Substitutions in a minibinder against a bacterial cytochrome c

Target, a bacterial cytochrome c: MIGQGAYTARCASCHGKNLQGEPNWRQRRPDGALPAPPHDRTGHSWHHPDKTLFDITKKGGQHNAPPGFVSRMPGFESLMSDKEIHAVLAYIKSRWPAEIRERQAGINSRAR

Starting minibinder, 86 residues: MTVFWFEGIIDGERARLGLAKKPDSPTAQVMLIVTDENDDIEWWTKFEVRTEGMSDDELLRELAEYADEMGFRPSSSRRHDGPLFQ

Folding the sequences together gives this model.
């Protein structure tokens, strides 16, 4: 409930109501950034451990990014509490097939 | 400082997967960078893993297990040393 509400309010306008991402999300924009990717199995959010997902959501897509990467995803630290960020990530995970959740859990078990 | 990486493919896209470890650190950083045909970064992930007490062989096994979990398939067995991305 809390996570779905936060997703609808903060994430869905870019990442899609159905986690499908923006149209043409694989097509780079003129400023070098990509549109918002899916949060479903066709995207790459499940390739991140939980801490990385949390940090990107809280501090933005440019935080700790490698040189040359350009992101337009804002940080939500001033708009969402840590509990709300955790809740929205739990909601996104709840939408994944069990196979994808299990693979991401394996990545988590190795990360600090 | 130990830095090595491998070229490969993830979800049909070119990628580099690597590990960087400082000699006196209990952790190492694993990094995956996915690029387009122009070597522009499409997406990336990085995170720290506990490596205290691990040999180089154990580090390679840890990286291989992360590769399997992520769906990274090496395109070559060639190990590269040095910066994962310039």
């Amino acid at each position: 409930m809390i996570g779905q509400g936060a997703y609808t309010a903060r994430c869905a306008s870019c990442h899609g109501k159905n986690l499908q991402g923006e149209p043409n999300w694989r097509q780079r924009r003129p400023d070098g950034a990509l549109p918002a990717p899916p949060h479903d199995r066709t995207g790459h959010s499940w390739h991140h451990p939980d801490k990385t997902l949390f940090d990107i959501t809280k501090k933005g897509g440019q935080h700790n990014a490698p040189p040359g990467f350009v992101s337009r995803m804002p940080g939500f630290e001033s708009l969402m509490s840590d509990k709300e960020i955790h809740a929205v990530l739990a909601y996104i995970k709840s939408r994944w097939p069990a196979e994808i959740r299990e693979r991401q859990a394996g990545i988590n078990s190795r990360a600090r | 400082m130990t830095v090595f990486w491998f070229e490969g493919i993830i979800d049909g896209e070119r990628a580099r997967l690597g590990l960087a470890k400082k000699p006196d650190s209990p952790t190492a950083q694993v990094m995956l960078i996915v690029t387009d045909e122009n070597d522009d970064i499409e997406w990336w992930t990085k995170f720290e893993v506990r490596t205290e007490g691990m040999s180089d062989d154990e580090l390679l096994r840890e990286l291989a297990e992360y590769a399997d979990e992520m769906g990274f398939r090496p395109s070559s067995s060639r190990r590269h040393d040095g910066p994962l991305f310039q």

The binder's fourth strand ran across the site, meeting target H44, H47, H48 and P49, the target loop from N64 to F69, and the target's last residue, R112. The binder's first helix lay against the target helix bearing R103, G106, I107 and R110, while a binder loop reached target R28. All structures and binding outcomes here were computed, and none was measured experimentally. Each mutant was made from the baseline, the best binder so far, and compared with it.

1. W44F/E48D changed two residues of the fourth strand. W44 lay against target N64, A65, P66 and F69, and E48 shared a main-chain hydrogen bond with target R112. The mutant ranked level with the baseline and was set aside. Both new residues kept those contacts, while target I107 exchanged binder F47 for Y66 as a neighbor. A smaller ring apparently sufficed, and a main-chain bond need not depend on side-chain length.

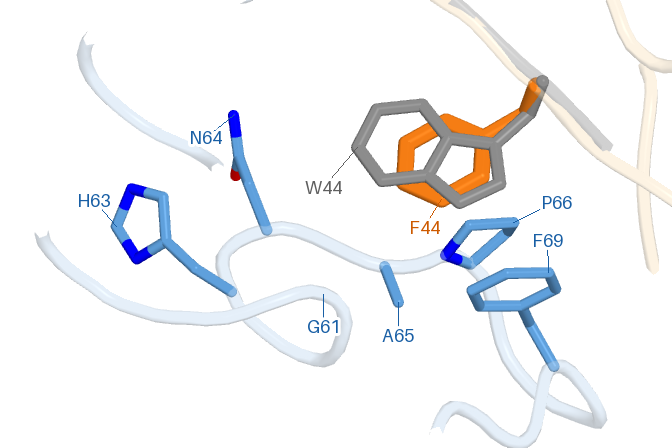
W44F beside target N64, A65, P66 and F69, with the old side chain gray, the new one orange and target residues blue. Here and below, any dashes link polar atoms that lie close in one sampled model; some don't hold up in repeat predictions, and the text doesn't count them.

2. R50A truncated an arginine on the same strand that only grazed target R110 and R112. The calculation was indifferent, and R50 stayed. The alanine rested against R112, and removing a positive charge near two target arginines brought no evident benefit, perhaps because the original contact was so marginal.

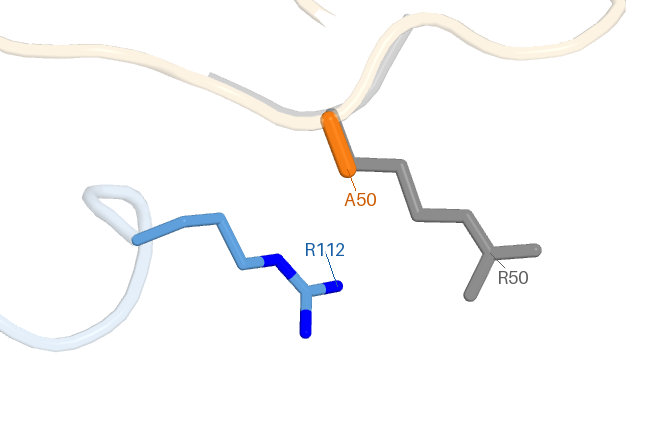
R50A with target R112.

3. W44F, now alone, reduced the ring that covered target N64, A65, P66 and F69. Predicted binding was essentially unchanged, so the baseline kept tryptophan. Phenylalanine reached the same residues, although binder F47 again lost target I107. This loop seemed to need neither the full breadth of the indole nor its NH.

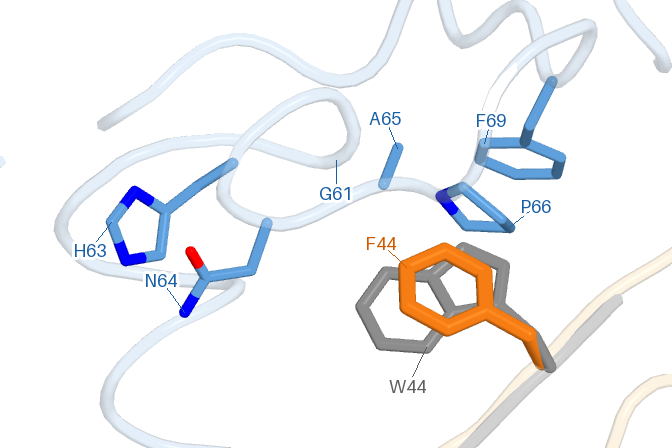
W44F against the target loop around N64, P66 and F69.

4. I41V trimmed a loop residue that touched target P66 and F69 and hydrogen-bonded through its backbone to target R28. The mutant ranked neither higher nor lower and was dropped. Valine held R28 and F69 but no longer reached P66, and binder M70 lost its backbone bond to target H47. Neither lost contact appeared decisive.

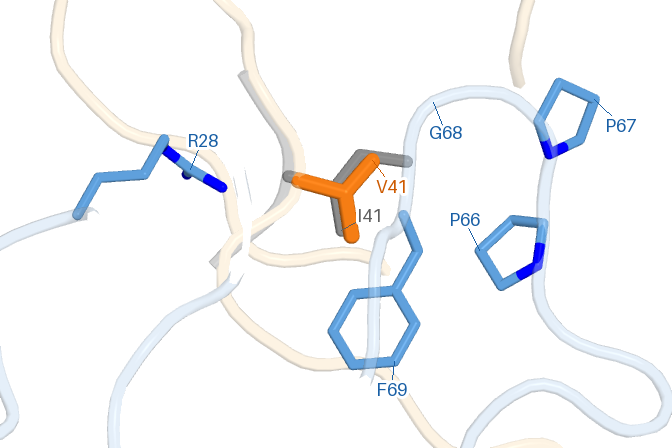
I41V among target R28, P66 and F69.

5. T45I replaced a strand threonine that lay against target H48 and hydrogen-bonded to it. By the score the two designs were equivalent, and T45 remained. Isoleucine gave up the hydrogen bond but touched both H47 and H48, so the added nonpolar contact may have offset the polar one.

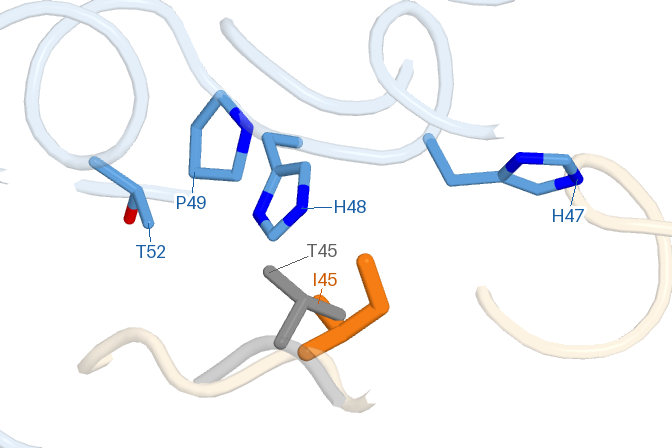
T45I near target H47, H48, P49 and T52.

6. E69D shortened a helix residue that sat over target G106, its backbone bonded to target R103. The ranking hardly moved, and the substitution was not kept. Aspartate preserved both contacts and added a salt bridge to target R110. Surface ion pairs often barely repay the cost of shedding water, which may have been the case here.

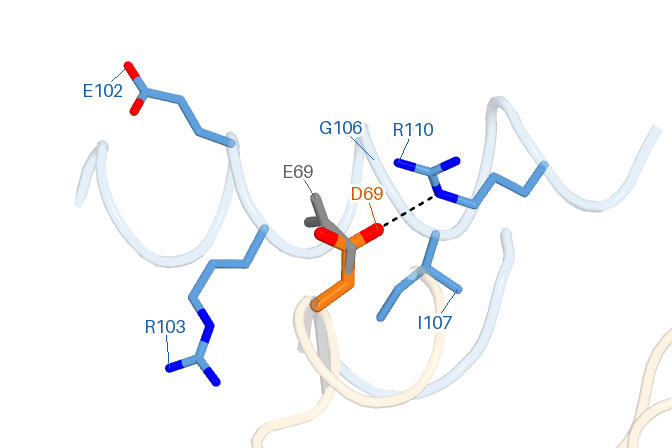
E69D facing target R103, G106, I107 and R110.

7. E69L put a hydrophobic side chain in place of that same glutamate, next to target G106 and R103. This was predicted to strengthen binding and became the baseline. Leucine retained the old contacts and extended to target I107, which also gained binder Y66 while losing M70. Since aspartate had done no better than glutamate, the likely explanation was that the small glycine and its neighboring isoleucine offered a nonpolar patch, better covered by leucine than by either acid.

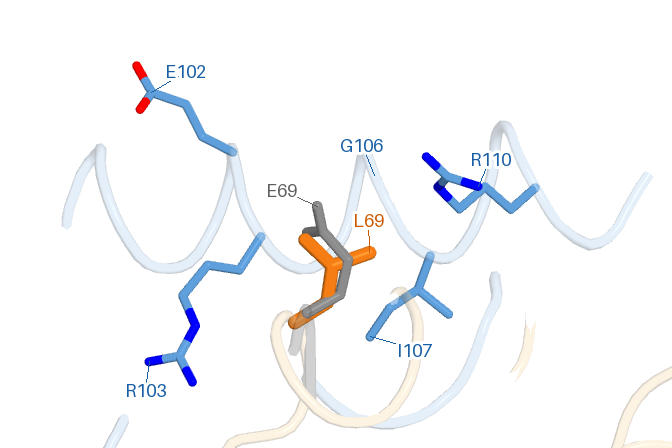
E69L beside the target helix at R103, G106, I107 and R110.

8. I10L/K46T altered the first and fourth strands. I10 only brushed target H47, whereas K46 lay along target N64, hydrogen-bonded to its backbone, and used its own backbone to bond with target T52. The mutant was inferior by the score and was discarded. L10 remained just as peripheral, while T46 kept the T52 bond but lost N64 altogether. Threonine was probably too short to span that gap, although neither substitution was tested alone.

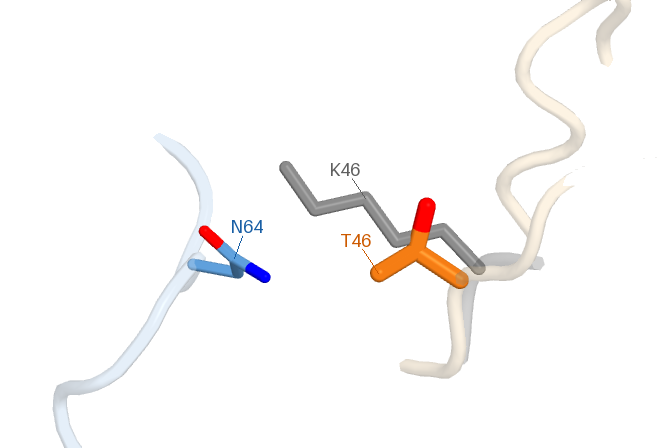
K46T with target N64.

9. D36E/D40E lengthened two loop acids near target R28, with which D36 formed a salt bridge and D40 made only glancing contact. The calculation showed no preference, and both aspartates stayed. Each glutamate paired with R28, and E40 also lay against it, while binder F85 lost contact with target P67. A second acid may have had little to offer an arginine that already had a partner.

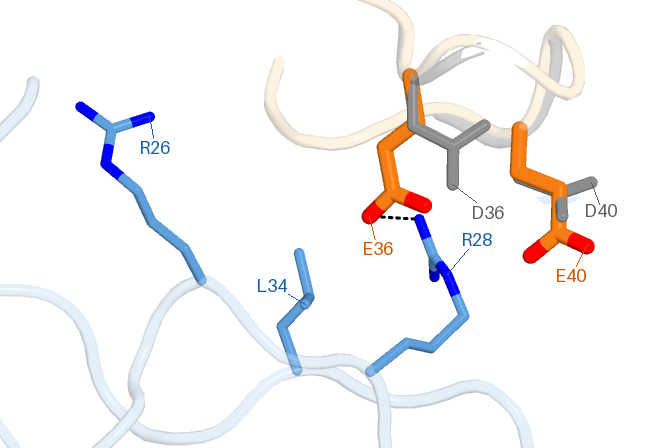
D36E/D40E near target R26, R28 and L34.

10. M70Y introduced a ring at a helix position where methionine touched target H47 and bonded to it through the binder backbone. It ranked alongside the baseline and was not carried forward. Tyrosine contacted target H47 and I107 and bonded to the H47 backbone, and binder W43 gained a hydrogen bond to target H44. However, binder E42 and F47 parted from target L34 and I107, respectively, so gains and losses plausibly canceled.

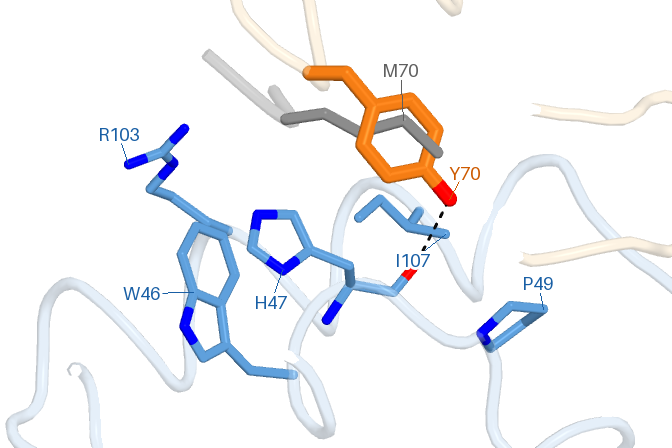
M70Y among target W46, H47, P49, R103 and I107.

11. E62D shortened a helix acid that was paired with target R110. No real change in binding was predicted, and E62 was retained. Aspartate still made the salt bridge, which suggested that either length would serve. Binder Y66 lost a hydrogen bond to the backbone of target A111, at no apparent cost.

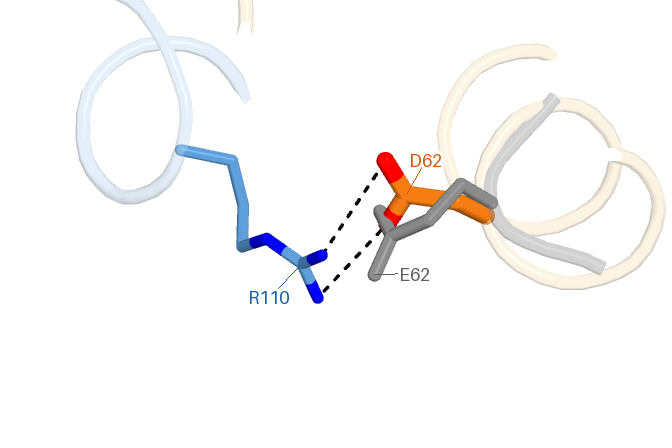
E62D with target R110.

12. Y66I replaced a helix tyrosine that lay against target I107 and R110 and hydrogen-bonded to the backbone of target R110 and A111. The mutant ranked higher and was adopted as the baseline. Isoleucine made only slight contact with R110, so the contacts did not explain the result. A smaller side chain might have let the helix settle more comfortably, but that was conjecture.

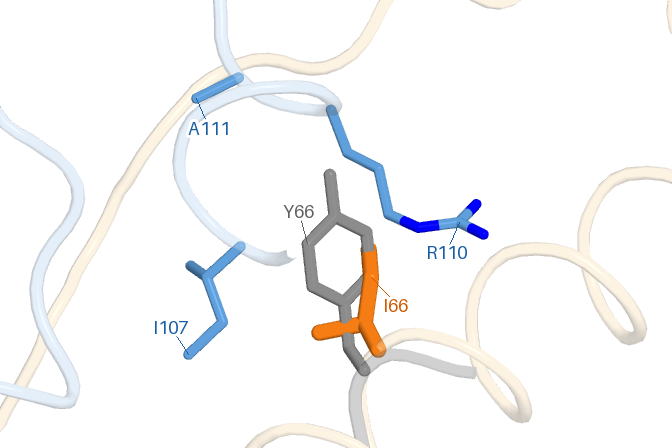
Y66I next to target I107, R110 and A111.

13. E48S removed the charge from the strand residue whose main chain paired with that of target R112. It was neither favored nor disfavored by the calculation, leaving the baseline as it was. Serine made the same bond, as aspartate had earlier, consistent with a position that worked chiefly through its backbone.

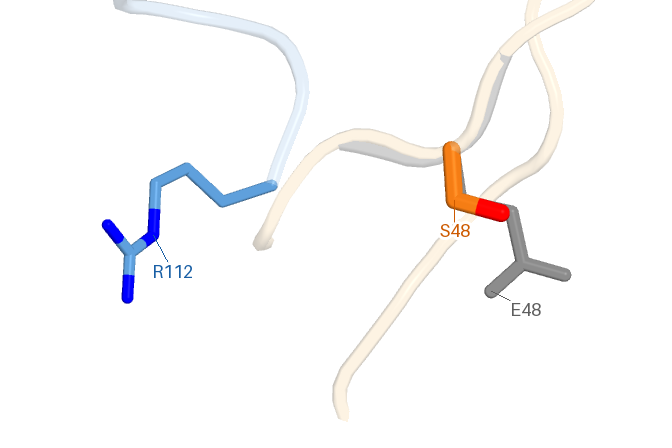
E48S with target R112.

14. D40R reversed the charge of the loop residue that skimmed target R28. The result was a tie by the score, and the mutant was not adopted. The new arginine lay against R28, bringing like charges together. Guanidinium groups can stack despite their charge, so contact and repulsion may have roughly balanced.

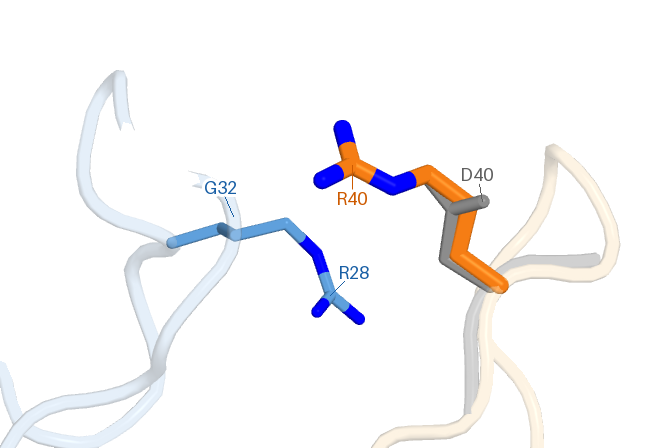
D40R near target R28 and G32.

15. W5E/D40R combined that reversal beside target R28 with replacement of a first-strand tryptophan that had no consistent contact with the target. The calculation favored the pair, and both substitutions entered the baseline. R40 again leaned on R28 and E5 made no stable target contact, but binder V49 and L69 now both touched target R110. Because D40R alone had been neutral, the gain probably came from W5E, by itself or in concert with R40. Its effect was presumably indirect, perhaps a shift in how the binder's sheet and helix sat together.

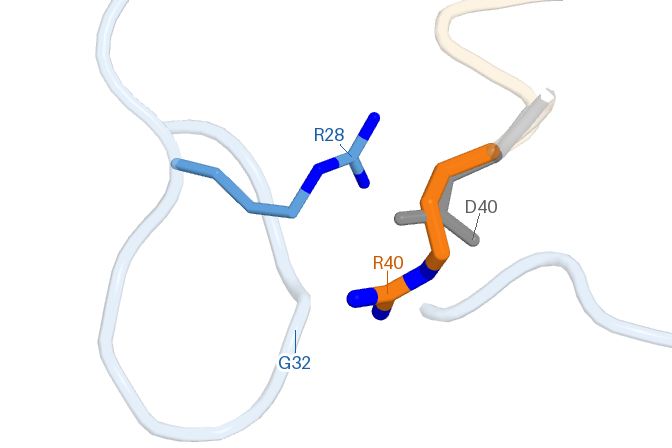
D40R, from the W5E/D40R mutant, with target R28 and G32.

16. E48D shortened a glutamate that by now made a salt bridge to target R112 as well as the main-chain bond. Predicted binding stayed about the same, and E48 was kept. Aspartate lost the salt bridge but rested against R112 and preserved the backbone pairing, again suggesting that the side chain mattered little.

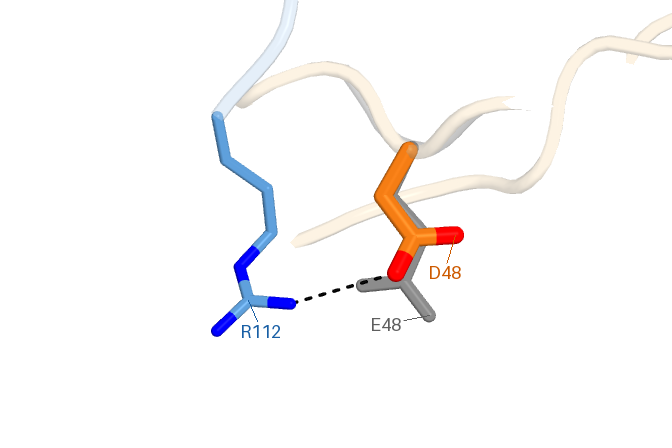
E48D beside target R112.

The best design carried W5E/D40R/Y66I/E69L, ranked far higher than the start, and had a confidently predicted interface. Its sequence was: MTVFEFEGIIDGERARLGLAKKPDSPTAQVMLIVTDENDRIEWWTKFEVRTEGMSDDELLRELAEIADLMGFRPSSSRRHDGPLFQ

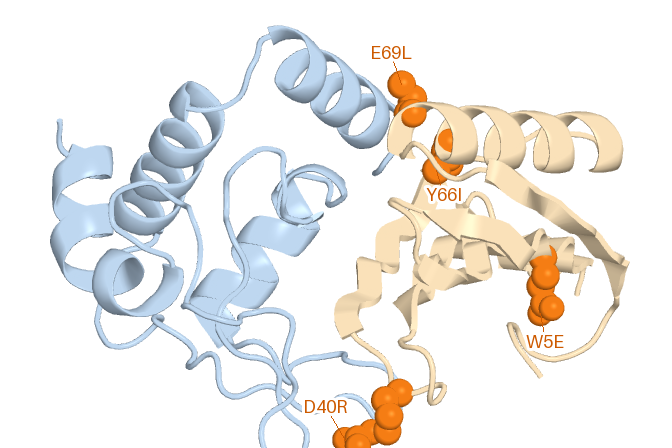
The whole final complex, with the target pale blue, the binder pale orange and the side chains that differ from the start as orange spheres.

Taken together, the predictions favored a binder that laid a strand across the site and a partly nonpolar helix face against the target's last helix. On the strand, W43 covered target H44 and H47, F47 covered target P49, I107 and A111, and either tryptophan or phenylalanine at 44 suited the loop around target P66. Position 45 accepted threonine or isoleucine, and position 48 held target R112 through its backbone with every side chain tried. A long lysine at 46, reaching the backbone of target N64, looked worth preserving, since the only mutant that ranked lower had shortened it, albeit together with I10L.

On the binder helix, the calculation preferred leucine to an acid at 69, over target G106 and I107, and isoleucine to tyrosine at 66, with acids at 62 and 65 pairing with target R110. In the binder loop, an acid at 36 and a branched aliphatic residue at 41 met target R28 and F69, respectively. Away from the interface, glutamate was favored over tryptophan at 5, at least alongside R40. The thing to avoid was choosing side chains simply to collect polar contacts: extra salt bridges to target R28 and R110 brought no predicted gain, and the design ranked higher without Y66 despite its hydrogen bonds.